# Side-chain replacements in a nanobody against a DUF3846 domain-containing protein

A phenylalanine on a strand of the DUF3846 domain-containing protein from Eubacteriales offers its ring to both the framework and CDR3 of the starting nanobody. Around it lie other hydrophobic side chains, a glutamate, a loop and a helix. All structures and effects here come from comparing computed models, and none is measured.

Target sequence: MNNNMMTVLLVQPGKYPVEITMEDTLQELQKQVGGTIEIVYPWPDRSVGLVCHDEGKLLGLPLNRALPEIGDAIAGNFLLCGLCDTEDGGSLCSLPPDQMAYMKQHFREPHFFIESAEGVGYFRVTPKVYDNLMGKPKKKPSREQGER

Starting binder: QVQLQESGGGLVQAGGSLRLSCAASGGINPDWIMGWFRQAPGKEREFVAASYGITGETYYADSVRGRFTISRDNAKNTVYLEMNSLKPEDTAVYYCAAMKYSKKGGNFFLKVLFWGQGTQVTVSS

Predicted complex (target, then binder):
Amino acid sequence: MNNNMMTVLLVQPGKYPVEITMEDTLQELQKQVGGTIEIVYPWPDRSVGLVCHDEGKLLGLPLNRALPEIGDAIAGNFLLCGLCDTEDGGSLCSLPPDQMAYMKQHFREPHFFIESAEGVGYFRVTPKVYDNLMGKPKKKPSREQGER
Amino acid sequence: QVQLQESGGGLVQAGGSLRLSCAASGGINPDWIMGWFRQAPGKEREFVAASYGITGETYYADSVRGRFTISRDNAKNTVYLEMNSLKPEDTAVYYCAAMKYSKKGGNFFLKVLFWGQGTQVTVSS
């Protein structure tokens, strides 16, 4: 019996979003985001909760997606969950199919972040381009220590 | 002190072609990633294409892949964007940018060193 299972959208740095099924427990939420969680509500009219790490940027987790809706960016993995009413108040639940389809498209392309005098921005890339940019920092070859 | 100056914008019919140029007054460092961004009215500035001088690698947004080609002429300190099969949705101000890798907190970013002033491209149906 699969009590308390929910189907949600997982968004990871440099990857296309994926639909996953998980238990709706705090422990499983923390496992997916890699630590203590925070829930934000960037789209007040969609009944969608965004579950992310509450200190992801301070811990140096990779920047994932910009969220212009809240003027911020999310570091590390995040989940998009539905919001459901229960007898005890609201809770996280499965992302409805129409929201699942919308959010898959909305977050489809990874973001690669840029910094300028005008602030921090981003551009959309494929996972292949993201991996190339992240895996090739383009530093000059180091000189061998001790040659001189 | 480097200044980037775009040229080659204008009005073109759908299906047509344009070539944008970006001249760098102080030269182009091979370590730089030279790129093109665009901004349509009411939209965010978006990535179009980039070229890394050291490796020669090029990167494109999916919306332009196969239609646009970025290239560099280091002898002329100029970066080009050849735009083919243009569509009305390509209408925007196109900006040249010089960028470098930067590292913060274990993450690599592109840091924009210089922006150009922009050149208008208008694609009519």
């Amino acid at each position: 019996m699969n009590n308390n299972m929910m189907t949600v959208l997982l968004v990871q740095p440099g990857k296309y979003p994926v639909e996953i099924t998980m238990e709706d427990t705090l422990q499983e939420l923390q496992k997916q985001v890699g630590g203590t969680i925070e829930i934000v509500y960037p789209w007040p009219d969609r009944s969608v909760g965004l579950v992310c790490h509450d200190e992801g940027k301070l811990l140096g987790l990779p920047l994932n997606r910009a969220l212009p809706e809240i003027g911020d960016a999310i570091a590390g993995n995040f989940l998009l969950c539905g919001l459901c009413d229960t007898e005890d108040g609201g809770s996280l639940c499965s992302l409805p199919p129409d929201q699942m389809a919308y959010m898959k498209q909305h977050f489809r392309e990874p973001h690669f972040f840029i910094e300028s005098a005008e602030g921090v921005g981003y551009f959309r890339v494929t996972p292949k381009v993201y991996d190339n940019l992240m895996g090739k920092p383009k530093k000059k070859p180091s000189r061998e220590q001790g040659e001189r | 002190q480097v200044q980037l100056q775009e040229s080659g914008g204008g009005l073109v019919q759908a299906g047509g072609s344009l070539r944008l140029s970006c001249a760098a007054s102080g030269g182009i460092n091979p370590d730089w990633i030279m790129g093109w961004f665009r901004q349509a009215p009411g939209k965010e500035r978006e990535f179009v294409a980039a070229s890394y001088g050291i490796t020669g690698e090029t990167y494109y947004a999916d919306s332009v892949r196969g239609r646009f080609t970025i290239s560099r002429d280091n002898a002329k300190n100029t970066v080009y964007l050849e735009m083919n099969s243009l569509k009305p949705e390509d209408t925007a101000v196109y900006y040249c940018a010089a960028m470098k890798y930067s590292k913060k907190g274990g993450n690599f970013f592109l840091k924009v060193l210089f922006w150009g002033q922009g050149t208008q491209v208008t694609v009519s149906s």

Numbering is sequential along each chain and follows no antibody scheme. Each round alters the working design, meaning the best binder so far. Residues belong to the binder unless marked as the target's.

Round 1. Glu57Ala/Asn107Thr/Phe108Thr alters CDR2 and CDR3. Glu57 forms a salt bridge with target Lys136, Asn107 hydrogen-bonds to the backbone of target Leu61 and rests on target Pro62, and Phe108 lies against target Pro137. The computed outcome is negative for binding, and the starting design stays. The variant cannot be placed reliably on the target, so the cause is unresolved.

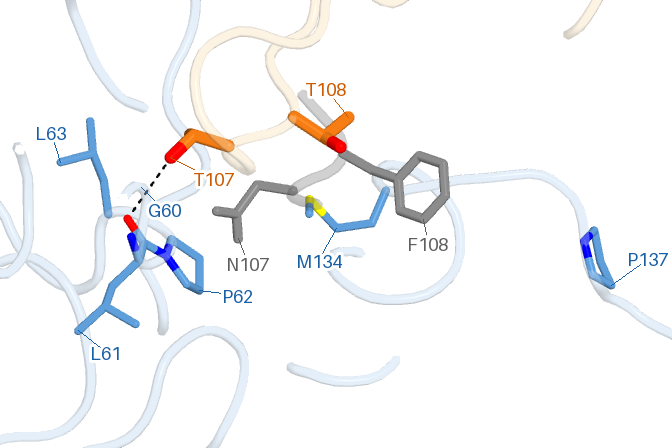
Asn107Thr and Phe108Thr near target Leu61, Pro62 and Pro137, with old side chains gray, new ones orange and target residues blue. Dashes in these pictures mark polar contacts in a single prediction; the description keeps to bonds found in a majority of the models.

Round 2. Tyr52Phe removes the hydroxyl from a CDR2 ring that grazes target Lys138. For predicted binding, the replacement is beneficial, and it is kept. The pose shifts: Phe52 meets target Phe123 and Leu133, while Arg45, Phe47 and Tyr59 gain contacts with target Glu118, Ile114 and Phe123, respectively. Better hydrophobic packing probably outweighs the loss of the Glu57 salt bridge.

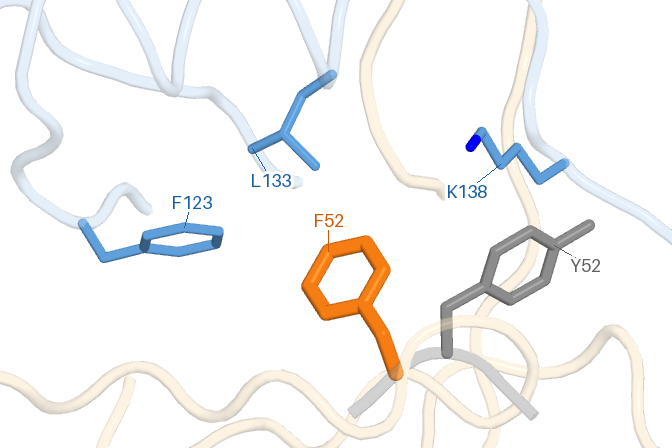
Tyr52Phe with target Phe123, Leu133 and Lys138.

Round 3. In Ile54Trp/Met99Phe/Lys111Asn, Ile54 of CDR2 has no stable partner, while in CDR3 Met99 rests on target Ile114 and Lys111 brushes target Glu115. The variant is predicted to underperform the working design by a wide margin and is dropped. No dependable pose emerges, so crowding by the two larger rings is only a conjecture.

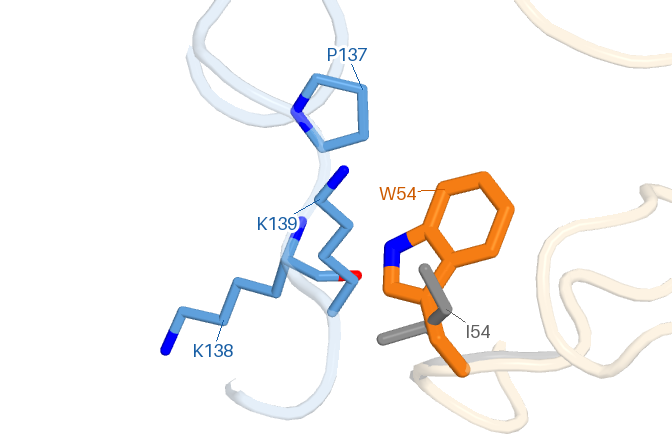
Ile54Trp, superimposed on the earlier design's pose, with target Pro137, Lys138 and Lys139.

Round 4. Phe52Asp/Tyr101Leu/Lys104Arg/Phe108Ile replaces the ring lying on target Phe123 and Leu133, along with three CDR3 residues. Tyr101 touches target Pro137, Lys104 pairs with target Glu115, and Phe108 now touches target Met134. Modelled engagement of the target intensifies, and all four are kept. Asp52 forms a salt bridge with target Lys136, and Arg104 preserves the one with target Glu115. Leu101 meets target Phe112 and Lys136, Ile108 meets target Met134 and Lys138, and Gly106 gains a backbone hydrogen bond with target Gly60. Together these may outweigh the packing lost by Met99 and Phe109, though no single replacement can be credited.

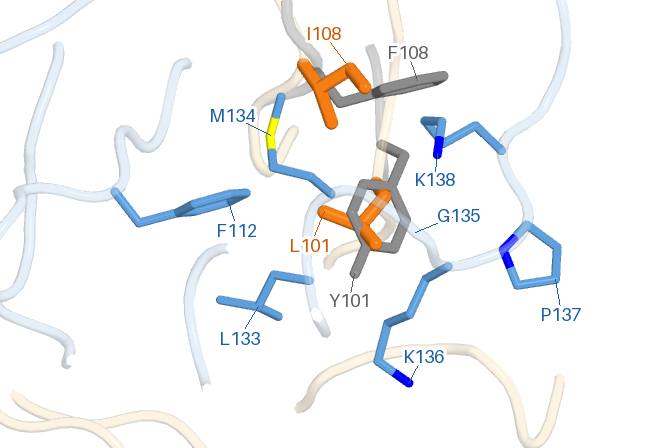
Tyr101Leu and Phe108Ile with target Phe112, Met134, Lys136, Pro137 and Lys138.

Round 5. Pro30Ser/Asp31Ser/Lys111Arg changes two CDR1 residues without lasting target contacts and the lysine that skims target Glu115. The set produces tighter predicted binding and is carried forward. Neither serine engages the target, and Arg111 also only skims the glutamate here, so the contacts do not explain the gain.

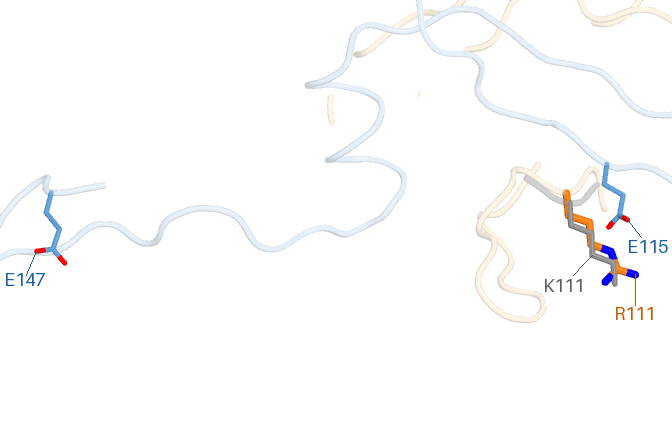
Lys111Arg with target Glu115 and Glu147.

Round 6. Asn107Thr/Ile108Thr/Leu113Arg lies within CDR3. Asn107 rests on target Pro62 and bonds to the backbone of target Leu63, Ile108 touches target Met134, and Leu113 has no regular partner. Binding holds steady in the model, and the working design stands. Thr107 retains the hydrogen bond, Thr108 retains the methionine contact, and Phe109 regains target Phe113. A small polar side chain thus appears sufficient at 107.

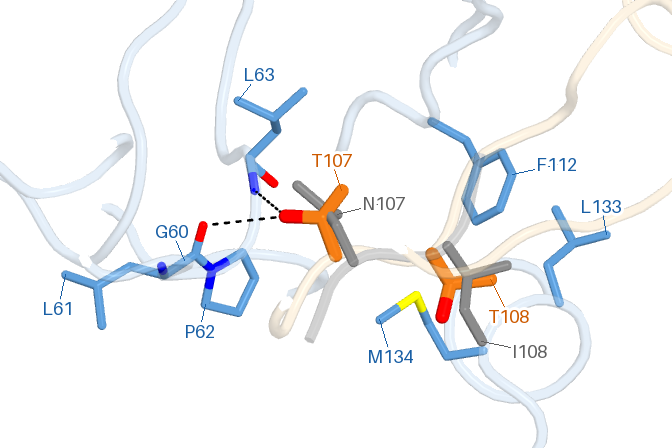
Asn107Thr and Ile108Thr with target Pro62, Leu63 and Met134.

Round 7. In Ile33Val/Ile54Leu/Thr55Leu, Ile33 of CDR1 just reaches target Leu133, and the two CDR2 residues make no consistent contact. The computed effect on binding is positive, and the set is adopted. Leu55 settles against target Asn132 and Leu133, whereas Val33 and Leu54 lack stable partners. The new packing on the helix is the likeliest contributor, although it is not tested alone.

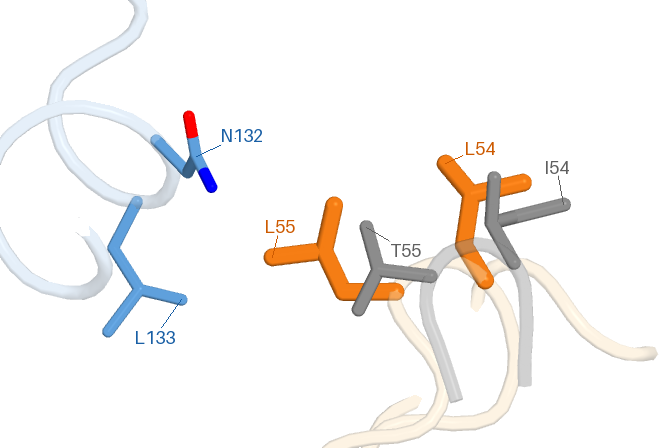
Thr55Leu and Ile54Leu with target Asn132 and Leu133.

Round 8. Gly106Thr/Asn107Val/Ile108Tyr/Leu110Gln alters the middle of CDR3. Gly106 grazes target Gly60, Asn107 bonds to the backbone of target Leu61 and Leu63, and Ile108 touches target Met134. Leu110 sits among target Phe112, Ile114 and Phe123, pairing its backbone with target Phe113 and Glu115. For predicted binding, the set is strongly detrimental and is discarded. Gln110 and Tyr108 keep their predecessors' partners and Thr106 bonds to the backbone of target Gly60, but Val107 trades hydrogen bonds for packing. That trade and a polar amide in a hydrophobic patch are plausible costs.

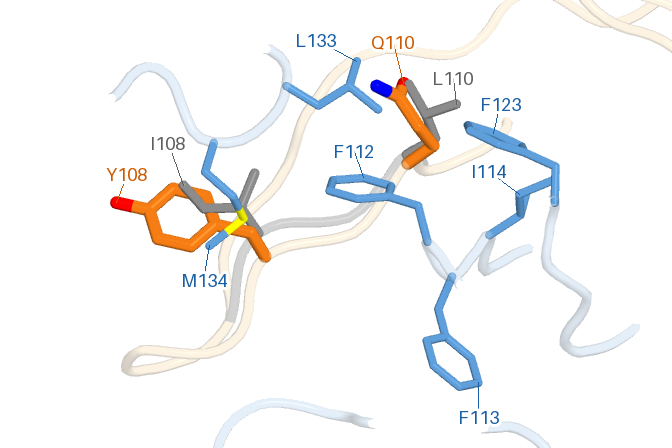
Leu110Gln and Ile108Tyr with target Phe112, Ile114, Phe123 and Met134.

Round 9. Lys103Arg conserves the charge of a CDR3 residue with no persistent target contact. The variant matches the working design in predicted binding and is not retained. Arg103 likewise finds no partner. A salt bridge that Arg111 by now makes with target Glu115 disappears without evident cost.

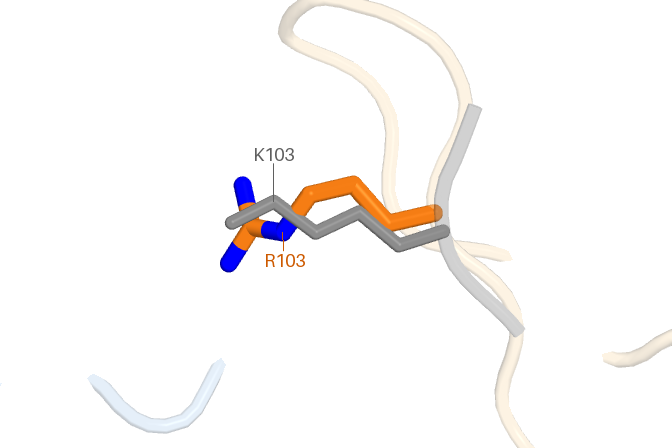
Lys103Arg, with no target residue near enough to draw.

Round 10. Gly56Asp/Lys103Arg/Leu113Glu adds two negative charges across three CDR2 and CDR3 positions that lack stable contacts. Modelled engagement persists unchanged, and the set is left aside. None of the new side chains engages the target, which probably explains the tolerance.

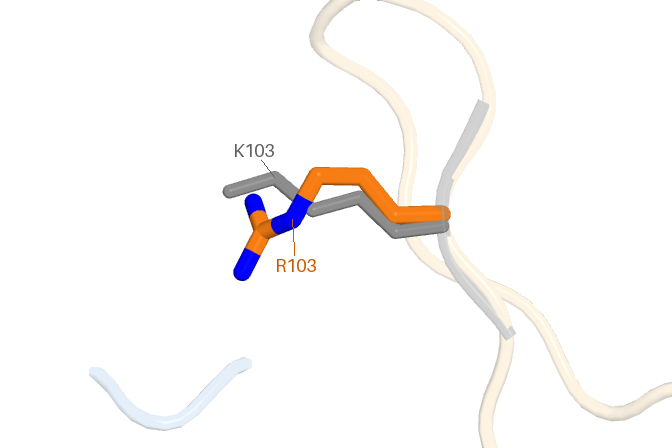
Lys103Arg in the triple variant, with no target residue within drawing range.

Round 11. Asn29Asp/Ile108Thr/Arg111Lys changes an unengaged CDR1 residue, the isoleucine on target Met134 and the arginine paired with target Glu115. It produces equivalent predicted binding, so the working design remains. Thr108 still touches the methionine, while Lys111 only brushes the glutamate. As in round 9, the salt bridge from 111 seems dispensable.

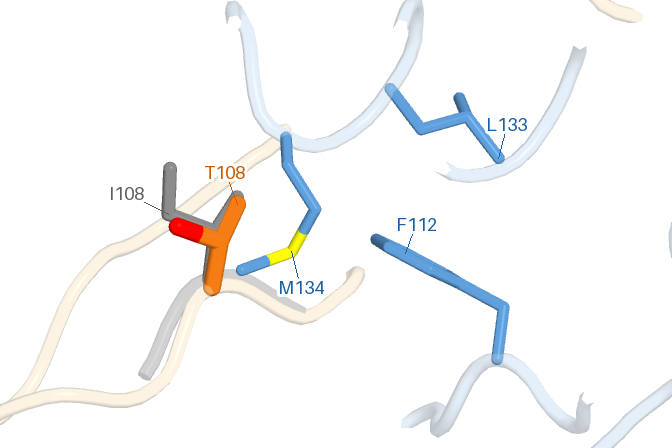
Ile108Thr with target Phe112, Leu133 and Met134.

Round 12. Tyr59Val/Arg104Tyr/Phe109Arg replaces a CDR2 ring spanning target Phe123, Val125 and Val129, and two CDR3 partners of target Glu115: Arg104, which pairs with it, and Phe109, which lies against it. Binding drops sharply in the model, and the variant is rejected. Val59 reaches only target Phe123, Tyr104 hardly meets the glutamate, and framework Arg65 loses its salt bridge with target Glu109. Arg109 forms its own bridge to target Glu115, apparently too little compensation for these losses.

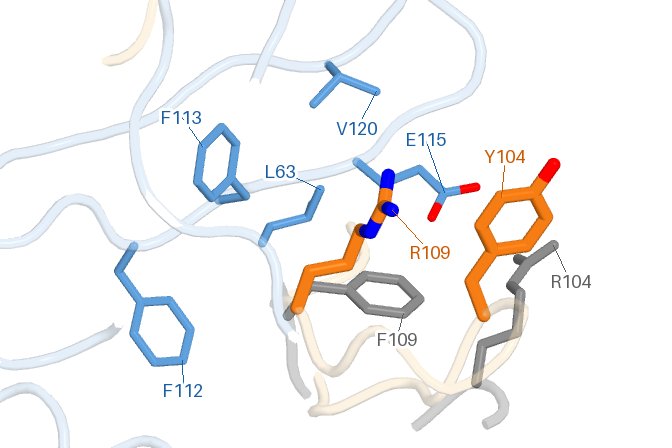
Phe109Arg and Arg104Tyr with target Leu63, Phe113 and Glu115.

Round 13. Arg104Tyr/Ile108Met/Leu110Ser affects the salt bridge to target Glu115, the contact with target Met134, and the leucine among target Phe112, Ile114 and Phe123. The computed outcome is strongly negative for binding, and nothing is kept. The pose is too uncertain to assign contacts. Losing the charge at 104 and the hydrophobic bulk at 110 is a possible cause, consistent with rounds 8 and 12.

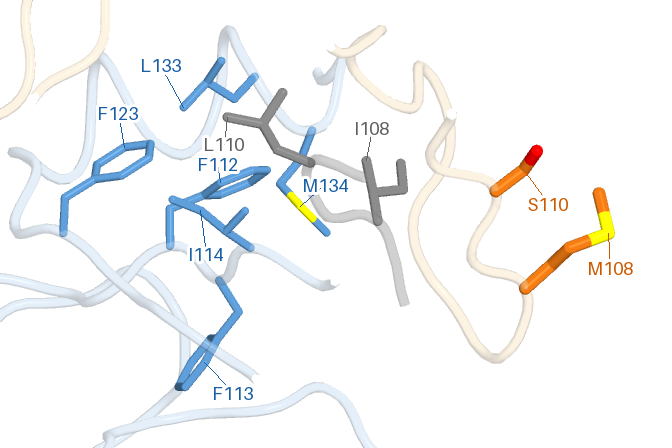
Leu110Ser and Ile108Met, superimposed on the earlier design's pose, with target Phe112, Ile114, Phe123 and Met134.

Round 14. In Tyr59Phe/Arg104Lys/Asn107Phe/Phe109Trp, Tyr59 covers target Phe123, Val125 and Val129, Asn107 bonds to the target loop's backbone, and Arg104 and Phe109 contact target Glu115. The set is highly detrimental to predicted binding and is dropped. Phe59 and Lys104 preserve the earlier interactions, and Trp109 extends to target Leu63, Ile114 and Val120. Phe107 lies against target Lys57, Gly60, Leu61 and Leu63 but makes no hydrogen bonds. Their loss, or excess bulk at 107 and 109, may outweigh the broader contact.

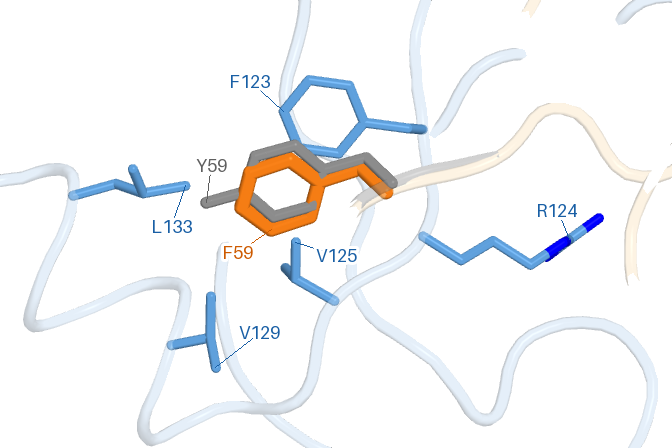
Tyr59Phe with target Phe123, Val125 and Val129.

Round 15. Leu55Tyr/Asn107Thr/Leu110Trp/Arg111Asn changes, in order, the residues on the target's helix, loop backbone, hydrophobic strand patch and Glu115. The variant is expected to underperform the working design and is not adopted. The pose shifts, Tyr55 leaves the helix, and the salt bridges from 111 and Arg65 vanish, although Asp52 and Glu57 now pair with target Lys136. Thr107 keeps a backbone bond, and Trp110 retains the leucine's partners while adding target Leu133. The larger rings may push the binder into a less favorable position.

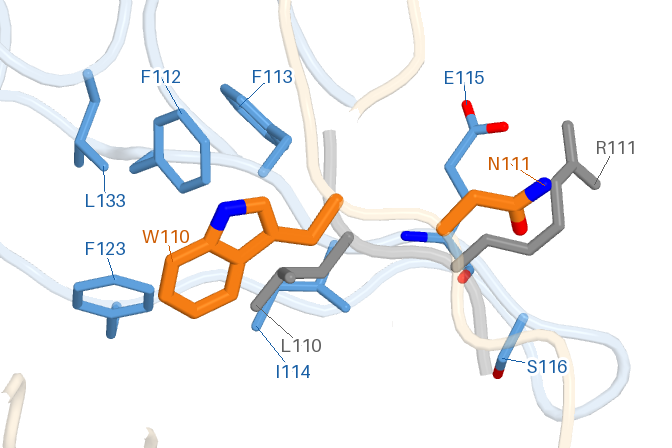
Leu110Trp and Arg111Asn with target Phe112, Ile114, Glu115, Phe123 and Leu133.

Round 16. Met34Leu/Gly56Asp/Ser102Val/Lys103Arg spans all three CDRs at positions without lasting target contacts. It produces equivalent computed binding, leaving the working design in place. The new residues also stay unengaged, and Leu110 loses touch with target Phe112 at no apparent cost.

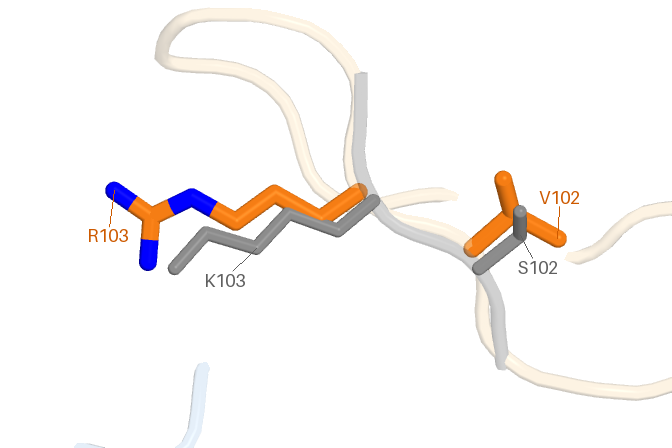
Lys103Arg and Ser102Val, with no target residue close enough to show.

Round 17. Met34Leu alone changes a CDR1 residue with no stable target partner. Binding holds steady in the model, and the replacement is not kept. Leu34 makes no steady contact either, which suggests that both hydrophobic side chains serve equally well.

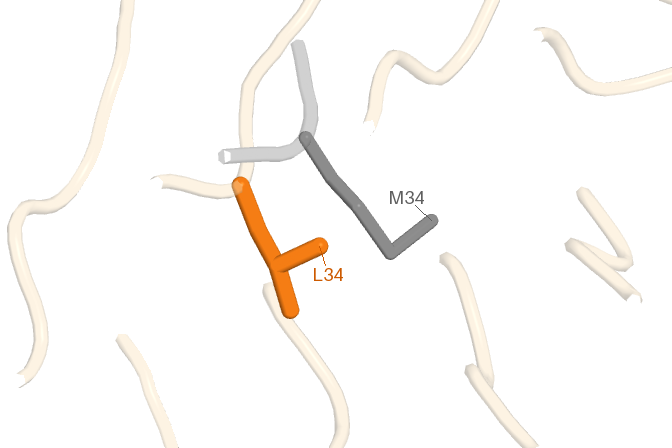
Met34Leu, with no target residue near enough to appear.

The best design overall is that of round 7, which accumulates the replacements from rounds 2, 4, 5 and 7, with Asp52 superseding Phe52. Its interface is modelled with confidence, and it is predicted to bind far better than the start.

Final binder: QVQLQESGGGLVQAGGSLRLSCAASGGINSSWVMGWFRQAPGKEREFVAASDGLLGETYYADSVRGRFTISRDNAKNTVYLEMNSLKPEDTAVYYCAAMKLSKRGGNIFLRVLFWGQGTQVTVSS

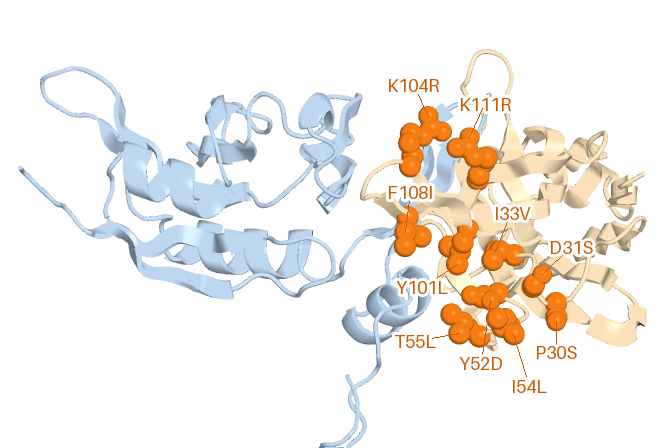
The final complex, with the target pale blue, the binder pale orange and side chains that differ from the start as orange spheres.

The predictions favor a binder that covers the hydrophobic strand surface of target Phe112, Ile114 and Phe123. Leu101, Leu110 and framework Phe37 and Phe47 do this, while the backbones of Leu110 and Val112 pair with the target strand. They also favor an aromatic ring at 59 and a leucine at 55 against the target helix. The preferred polar features are a small hydrogen-bonding side chain at 107 for the target loop and a positive charge at 104 for target Glu115. Framework Asp62 and Arg65 add salt bridges to target Arg124 and Glu109.

Position 108 accepts isoleucine or threonine, 111 accepts arginine or lysine, and the replacements tried at 29, 34, 56, 102, 103 and 113 make little predicted difference. The models argue against polar or oversized residues at 110, nonpolar ones at 107, a small side chain at 59 and loss of charge at 104. Each of these cautions is inferred from variants carrying several replacements.